Student: The target is an ATP-binding cassette domain-containing protein from Bacillota: MKKEIIKINNINKAFRENPVLIDLDFSVYDNDVIYIKGENGCGKSTLLKVICGLLDIDSGSVEINSNYYIGALIENPEFSDFSNIKENLLFLGNLRSKLNIKELENLCRDFHLNLNDKKLLRNYSIGMKQKMGIIQAIMENQDILIFDEPTRGLDDYSIEVFIKKMKDLIEKGKTIIIASHDFVDIGYSRFITMKNGRLYEETAE

The starting design is a 71-residue minibinder: MKRYRARNAIITVDTDDDGRPTLTVETDEVTRTQVFSEAPRVIVDDGRLVLALGGNDSGVYVEQVDAERIE

A model of the two together, with the target as the first chain:
């Protein structure tokens, strides 16, 4: 009934002799809103990097529907410290899209960022860079939104902005995957625990 | 110097005169170069291009295009 857009079959990944992903199966369907809970170091970021194509697997397969574009923020956001916010965001957007500047200004304003600020990013706080990381993941109308610890370093106001933005995107039919230690409810449809490199999905009962 | 063609852009990974890593994006309308503290990783696999802009592949930007390395 729902279209499968990510299919992960029996993947394994180890670093040297330390297994991190172990016989892992994972399917994502169009419009899924998935929470992956796990302690730091359990393999969450590794799984997300594999999905994004940043990390090779040792065995198994990963299939992603080619009509779906991924926007992602994994671990700490990094940008050019020698450029301002506008230069950084437009640089990324120009790889694929022409951004609507007014929409981008409004998005930045929602997070208390000024797209026209000439200050170099080397002078931005960790929290300001985290907000930019969220913005870059959604600013191009991406279809699959993947976040690793998206609210880390955010104040209460910015967490509320993030939640509201995620709920709006859910209503637009986006597929969202959030991996984090701490729960922030955006209206998840699926709940998964990651432990020792394996996934355990909760049933609705 | 490493160069890639993506659907709408030519992407060049290089260094400036001071030895700092650079990434240049050329489109029909604009050419922009940014300087980074650490070399960006450009990954092209089966026509898909992925950029990683920080150490340990943090700050990921993902794009699916008809991409290939050309230099």
């Amino acid at each position: 009934m729902k279209k499968e857009i990510i299919k992960i079959n029996n993947i394994n990944k180890a670093f040297r002799e330390n297994p991190v992903l172990i016989d892992l199966d994972f399917s994502v369907y169009d419009n899924d809103v998935i929470y992956i809970k796990g302690e730091n170091g359990c393999g969450k970021s590794t799984l997300l990097k594999v999905i994004c194509g940043l990390l090779d697997i040792d065995s198994g397969s990963v299939e992603i529907n080619s009509n779906y574009y991924i926007g992602a923020l994994i671990e700490n956001p990094e940008f050019s410290d020698f450029s301002n916010i506008k230069e950084n965001l437009l640089f990324l957007g120009n790889l694929r899209s022409k951004l609507n500047i007014k929409e981008l200004e409004n998005l930045c304003r929602d997070f208390h960022l000024n797209l026209n600020d000439k200050k170099l990013l080397r002078n931005y706080s960790i929290g300001m860079k985290q907000k930019m990381g969220i913005i870059q993941a959604i600013m191009e109308n991406q279809d699959i939104l993947i976040f690793d610890e998206p609210t880390r370093g955010l104040d209460d106001y910015s967490i509320e902005v993030f939640i509201k933005k995620m709920k709006d995107l859910i209503e637009k039919g986006k597929t969202i995957i959030i991996a984090s230690h701490d729960f922030v409810d955006i209206g998840y449809s699926r709940f998964i625990t990651m432990k020792n490199g394996r996934l355990y999905e909760e049933t609705a009962e | 110097m490493k160069r890639y063609r993506a659907r709408n852009a030519i992407i060049t990974v290089d260094t400036d005169d001071d030895g700092r890593p650079t990434l240049t994006v050329e489109t029909d309308e604009v050419t922009r170069t940014q300087v980074f503290s650490e070399a960006p990783r450009v990954i092209v696999d089966d026509g898909r291009l992925v950029l990683a802009l920080g150490g340990n592949d943090s700050g990921v930007y993902v794009e699916q295009v008809d991409a290939e390395r050309i230099e």

How does it sit?

Tutor: Binder L23, V25 and L51 cover the target's helical patch at F91 and L95, while I43, V50 and V60 gather around target L54. Binder V35 and G59 hydrogen-bond to target loops through their backbones. All structures and binding outcomes here are computed, not measured.

Student: What does the replacement Q64N do?

Tutor: Predicted binding is about the same. The shorter amide in strand 7 stays against target Y69, leaves S66 and hydrogen-bonds to the backbone of I70. The start remains the working design.

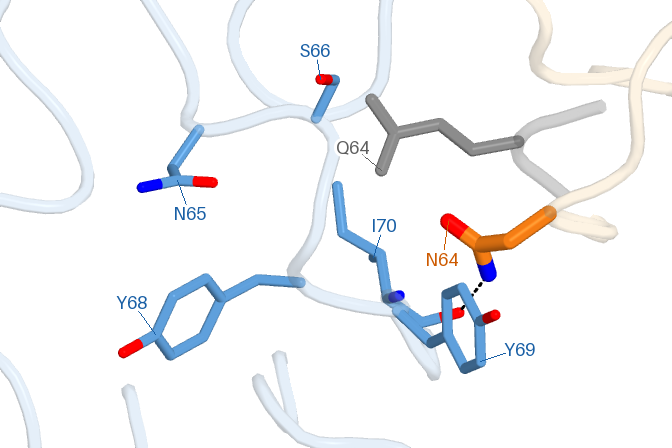
Q64N is shown near target S66, Y69 and I70, with the old side chain gray, the new one orange and target residues blue. Only one of the repeated predictions is pictured each time, with dashes for its possible hydrogen bonds; the text counts only contacts that most of the models share.

Student: And Q34W, in strand 4?

Tutor: That is expected to be a weaker binder. Glutamine rests against target S80 and F91 and hydrogen-bonds to the E87 backbone. Tryptophan keeps all this and adds packing against E87, so the contacts leave the decline unexplained, though bulk may matter.

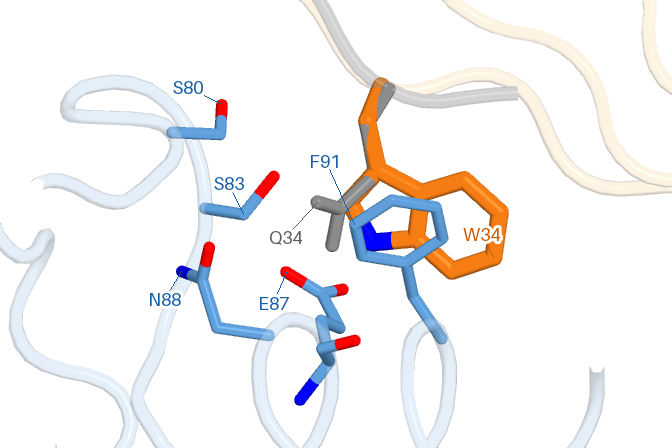
Q34W is shown with target S80, E87 and F91.

Student: What about F36Y+V60Y?

Tutor: A weaker binder is expected. Binder residue 36 leaves target F79 and S80 and only grazes F91, while Y60 keeps target L54 and reaches K49. The binder shifts, and its V35 loses the hydrogen bond to target S80. Either replacement could be responsible.

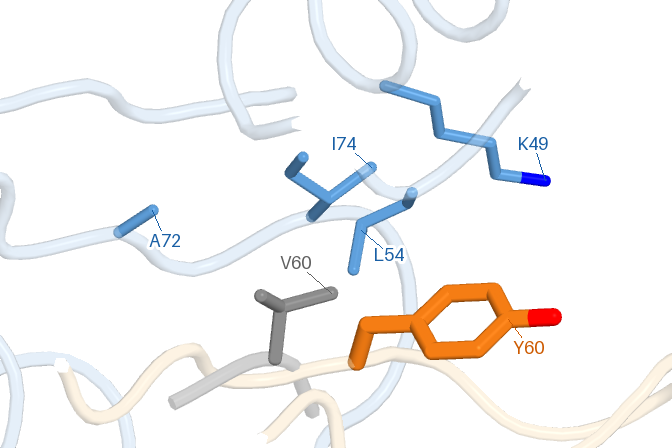
V60Y is shown with target K49, L54 and I74.

Student: How does Q34Y+R48V fare?

Tutor: It comes out level in predicted binding. Y34 keeps glutamine's contacts and also lies against target E87, while V48 gives up arginine's hold on target C52. Elsewhere, binder Y61 loses its hydrogen bonds as others form, so gains and losses may cancel.

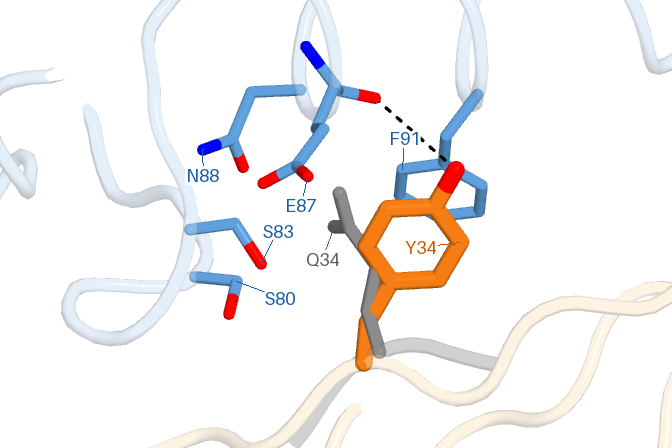
Q34Y is shown with target S80, E87 and F91.

Student: What happens with V50M, in strand 6?

Tutor: This trial is expected to give a weaker binder. Valine sits against target L54, whereas methionine lies on C52 and G53 instead. The short, branched side chain probably fits the leucine better.

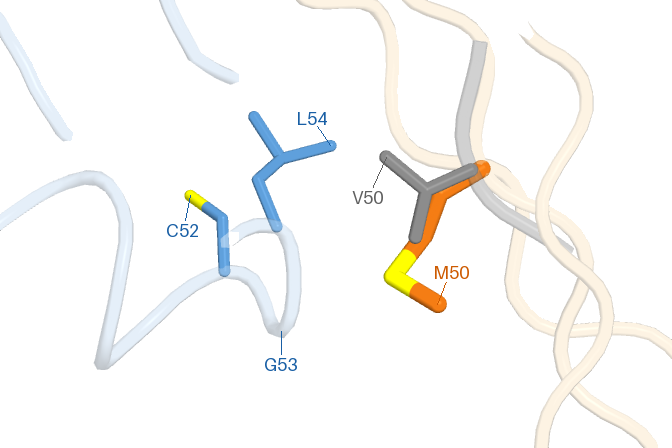
V50M is shown with target C52, G53 and L54.

Student: And V25F, in strand 3?

Tutor: No real change in binding is expected. The ring keeps target F91 and L95 and adds N94, but binder E29 loses its salt bridge to target K98. The extra size brings no evident benefit.

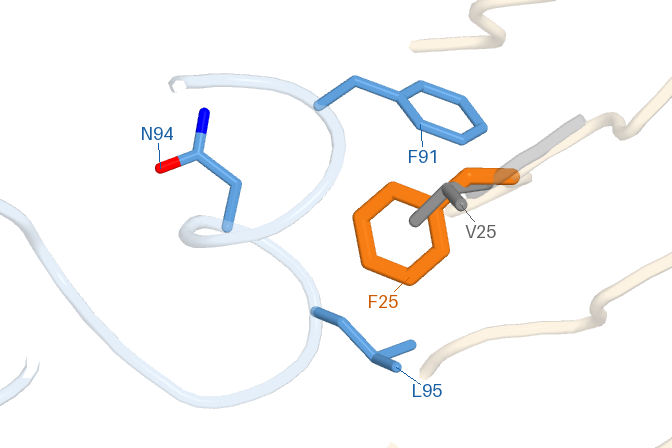
V25F is shown with target F91, N94 and L95.

Student: What does S58R do?

Tutor: It is expected to make a far weaker binder. This loop serine hydrogen-bonds to target E75 and nestles against N76, while arginine only brushes them and E78. Despite the nearby acids, the long, positive side chain seems unable to replace a close polar fit.

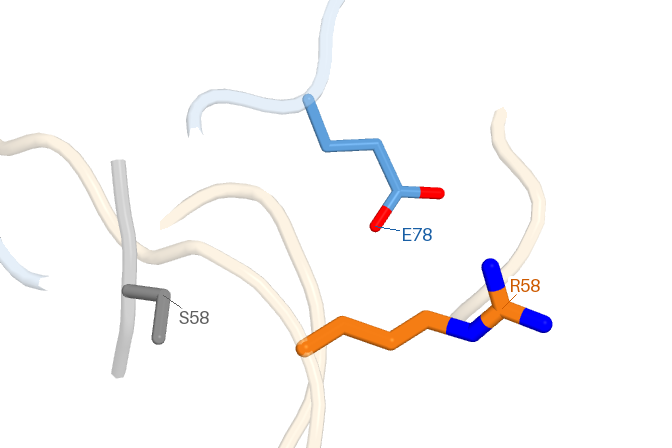
S58R is shown near target E78, with the old binder laid onto the new pose.

Student: How about R41W, in strand 5?

Tutor: The expectation is a weaker binder. Tryptophan settles against target L54, which arginine hardly reached, but the binder moves, losing its I11 contact with target L95 and its E29 salt bridge. The local gain apparently costs contacts elsewhere.

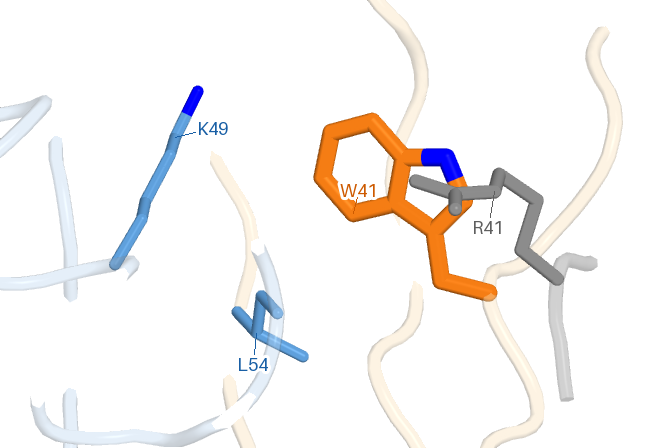
R41W is shown with target K49 and L54.

Student: What comes of Q34L?

Tutor: It is expected to be a stronger binder, and becomes the working design. Leucine gives up the hydrogen bond to target E87, keeps S80 and F91, and adds N88. A medium-sized hydrophobic side chain plausibly suits the surface beside the F91 ring better than an amide or a bulky aromatic.

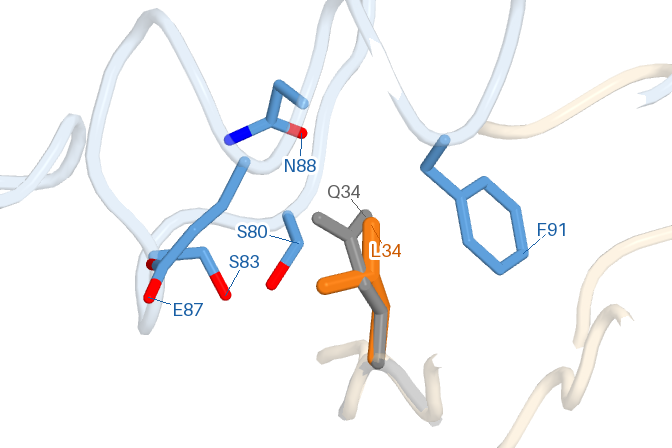
Q34L is shown with target S80, N88 and F91.

Student: And I11L+E63S?

Tutor: A stronger binder is expected, so both carry forward. In strand 2, L11 adds target F91 to its L95 contact. In strand 7, E63 forms a salt bridge with target R96 but sits near the like-charged E140; serine drops both interactions, perhaps relieving repulsion. Binder R32 also gains contacts with target L90 and N94. Neither replacement can be credited alone.

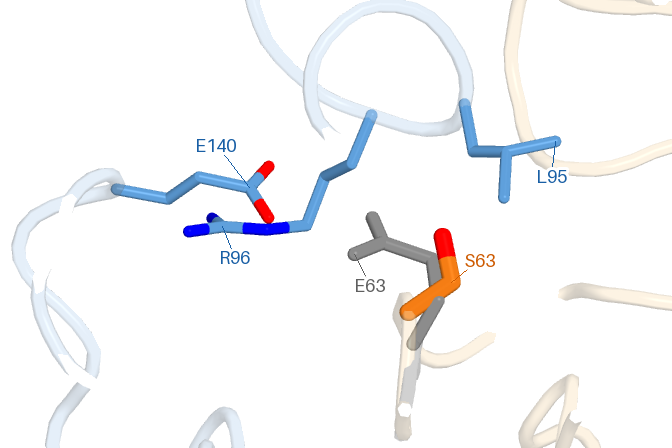
E63S is shown with target L95, R96 and E140.

Student: What about S37D, in a loop?

Tutor: Predicted binding hardly moves, so serine stays. Aspartate keeps the contact with target F82 and brings a negative charge near target D81, with no clear penalty.

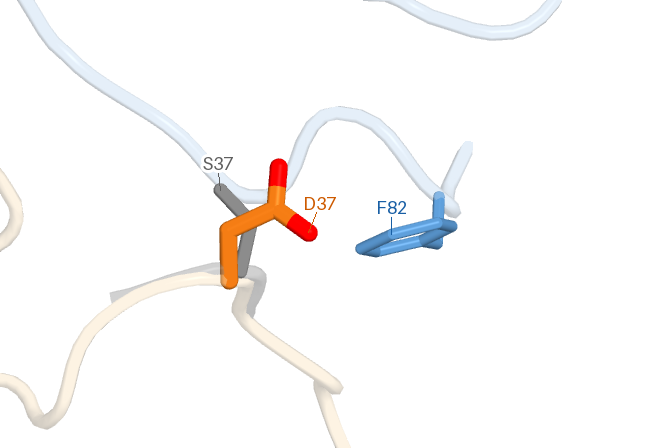
S37D is shown with target F82.

Student: How does V13A+V62K turn out?

Tutor: It is expected to bind about as well, and is not kept. Binder residue 13 has no lasting target contact either way. K62 preserves valine's packing against target C52 and I70, presumably through its hydrocarbon stem, and adds a hydrogen bond to the C52 backbone.

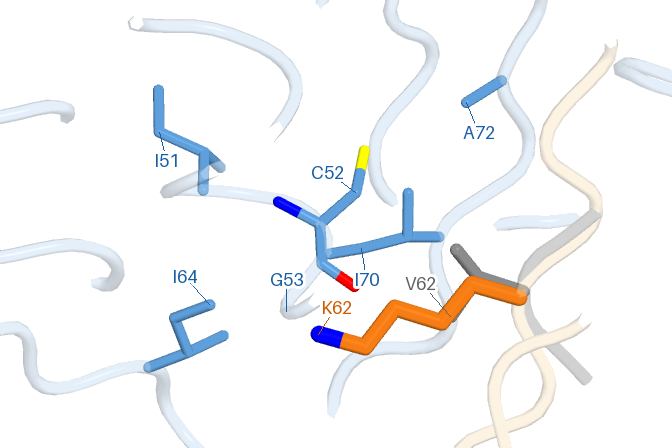
V62K is shown with target C52 and I70.

Student: What does A6L do?

Tutor: This one is expected to be a stronger binder, and L6 joins the working design. The loop alanine scarcely reaches target L95, while leucine rests against it. That hydrophobic contact seems to outweigh the loss of others, from binder A9 and L51 to target L95 and from binder L11 to target F91.

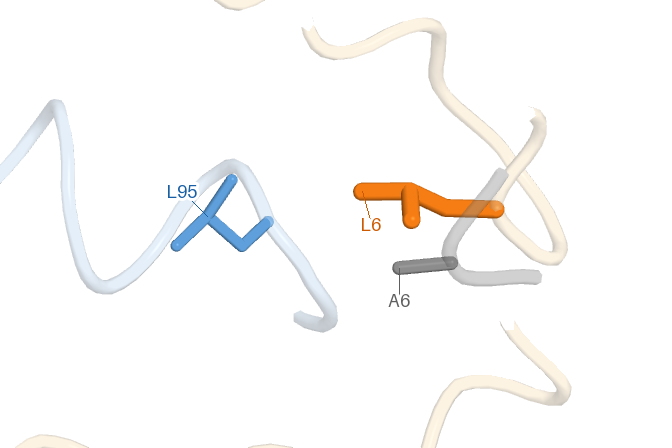
A6L is shown with target L95.

Student: And V35T, in strand 4?

Tutor: Expected binding is essentially unchanged, and valine stays. Threonine has a similar shape and still touches target F82. The hydrogen bond to target S80 comes from the binder's backbone and also survives.

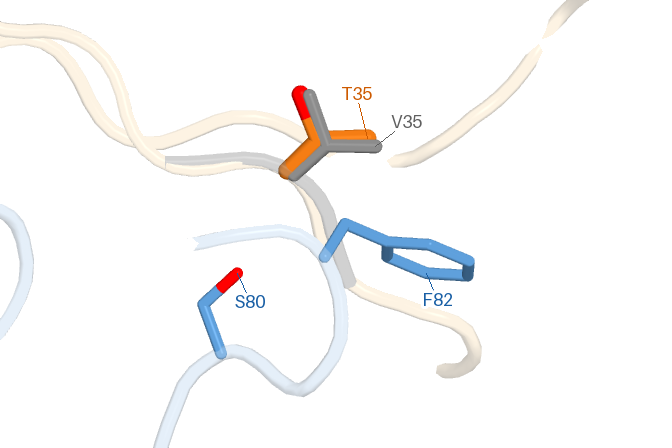
V35T is shown with target S80 and F82.

Student: What happens with L6F?

Tutor: It is expected to be a weaker binder. Phenylalanine only skims target L95, and the neighboring binder R7 loses its hydrogen bond to target Y69. Alanine appears too short here and the rigid ring poorly shaped, with leucine fitting between them.

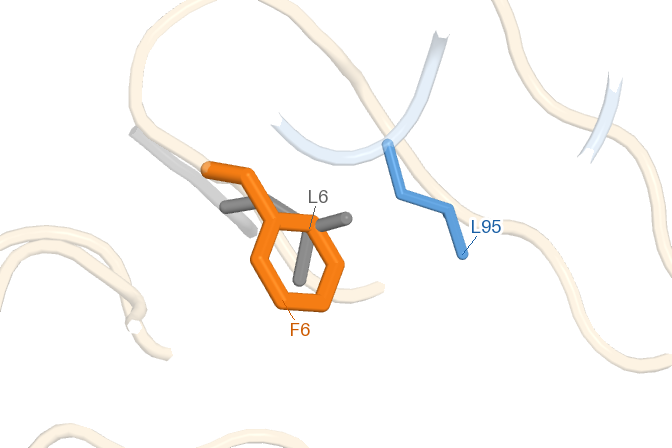
L6F is shown with target L95.

Student: How about L34D?

Tutor: A much weaker binder is expected. Aspartate keeps target S80 and F91 and hydrogen-bonds to S83, but loses N88. Binder R32 also swings from target L90, F91 and N94 toward S83 and E87. Burying a charge beside F91 is probably costly, consistent with leucine's advantage over glutamine.

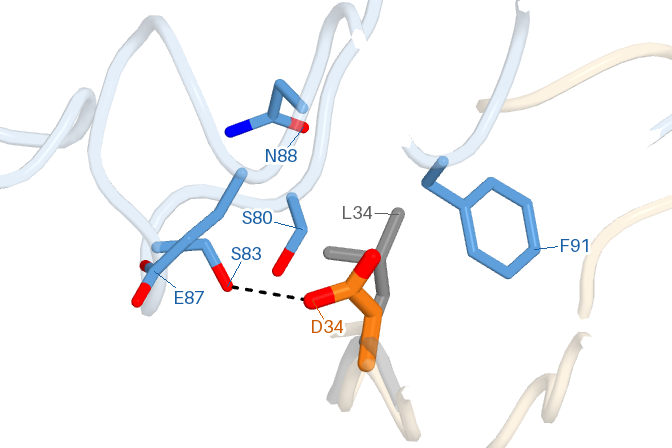
L34D is shown with target S83, N88 and F91.

Student: And E29D?

Tutor: Neither a stronger nor a weaker binder is expected. The shorter loop acid keeps the salt bridge to target K98, suggesting that either length serves. Glutamate stays.

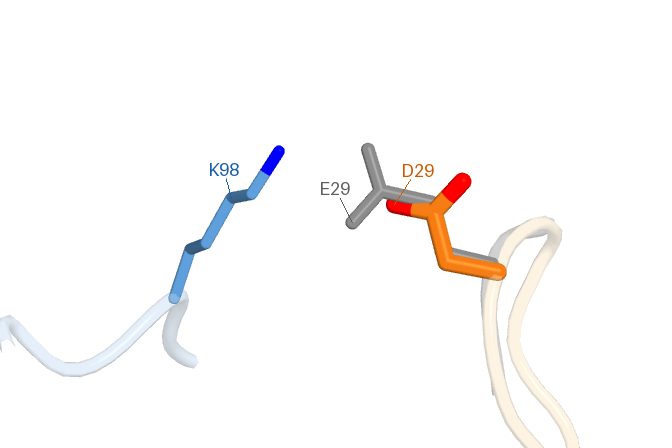
E29D is shown with target K98.

Student: Which design is best overall?

Tutor: The one carrying A6L+I11L+Q34L+E63S, which is expected to be a far stronger binder than the start and has a confidently predicted interface: MKRYRLRNAILTVDTDDDGRPTLTVETDEVTRTLVFSEAPRVIVDDGRLVLALGGNDSGVYVSQVDAERIE

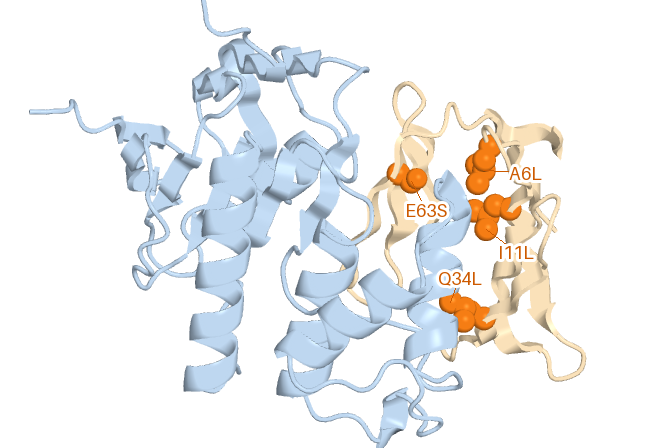
The final complex is shown with the target pale blue, the binder pale orange and side chains that differ from the start as orange spheres.

Student: So what does this target want from a binder?

Tutor: The predictions favor medium-sized aliphatic side chains around target F91 and L95, most clearly leucine at binder positions 6 and 34, alongside L23 and V25. They also favor binder L11 and S63, though only as a pair. Binder V50 suits target L54, and a small polar residue at binder position 58 suits the target loop around E75.

The modelled interface also rests on backbone hydrogen bonds from binder V35 and G59, on F36 against target F79, on Y61 against target L92 and E140, and on an acid at position 29 facing target K98. The predictions disfavor aspartate at binder position 34 and arginine at 58 most sharply, followed by tryptophan at 34 or 41, phenylalanine at 6, methionine at 50 and the paired tyrosines at 36 and 60. Overall, they favor side chains that fill the available space without displacing the binder.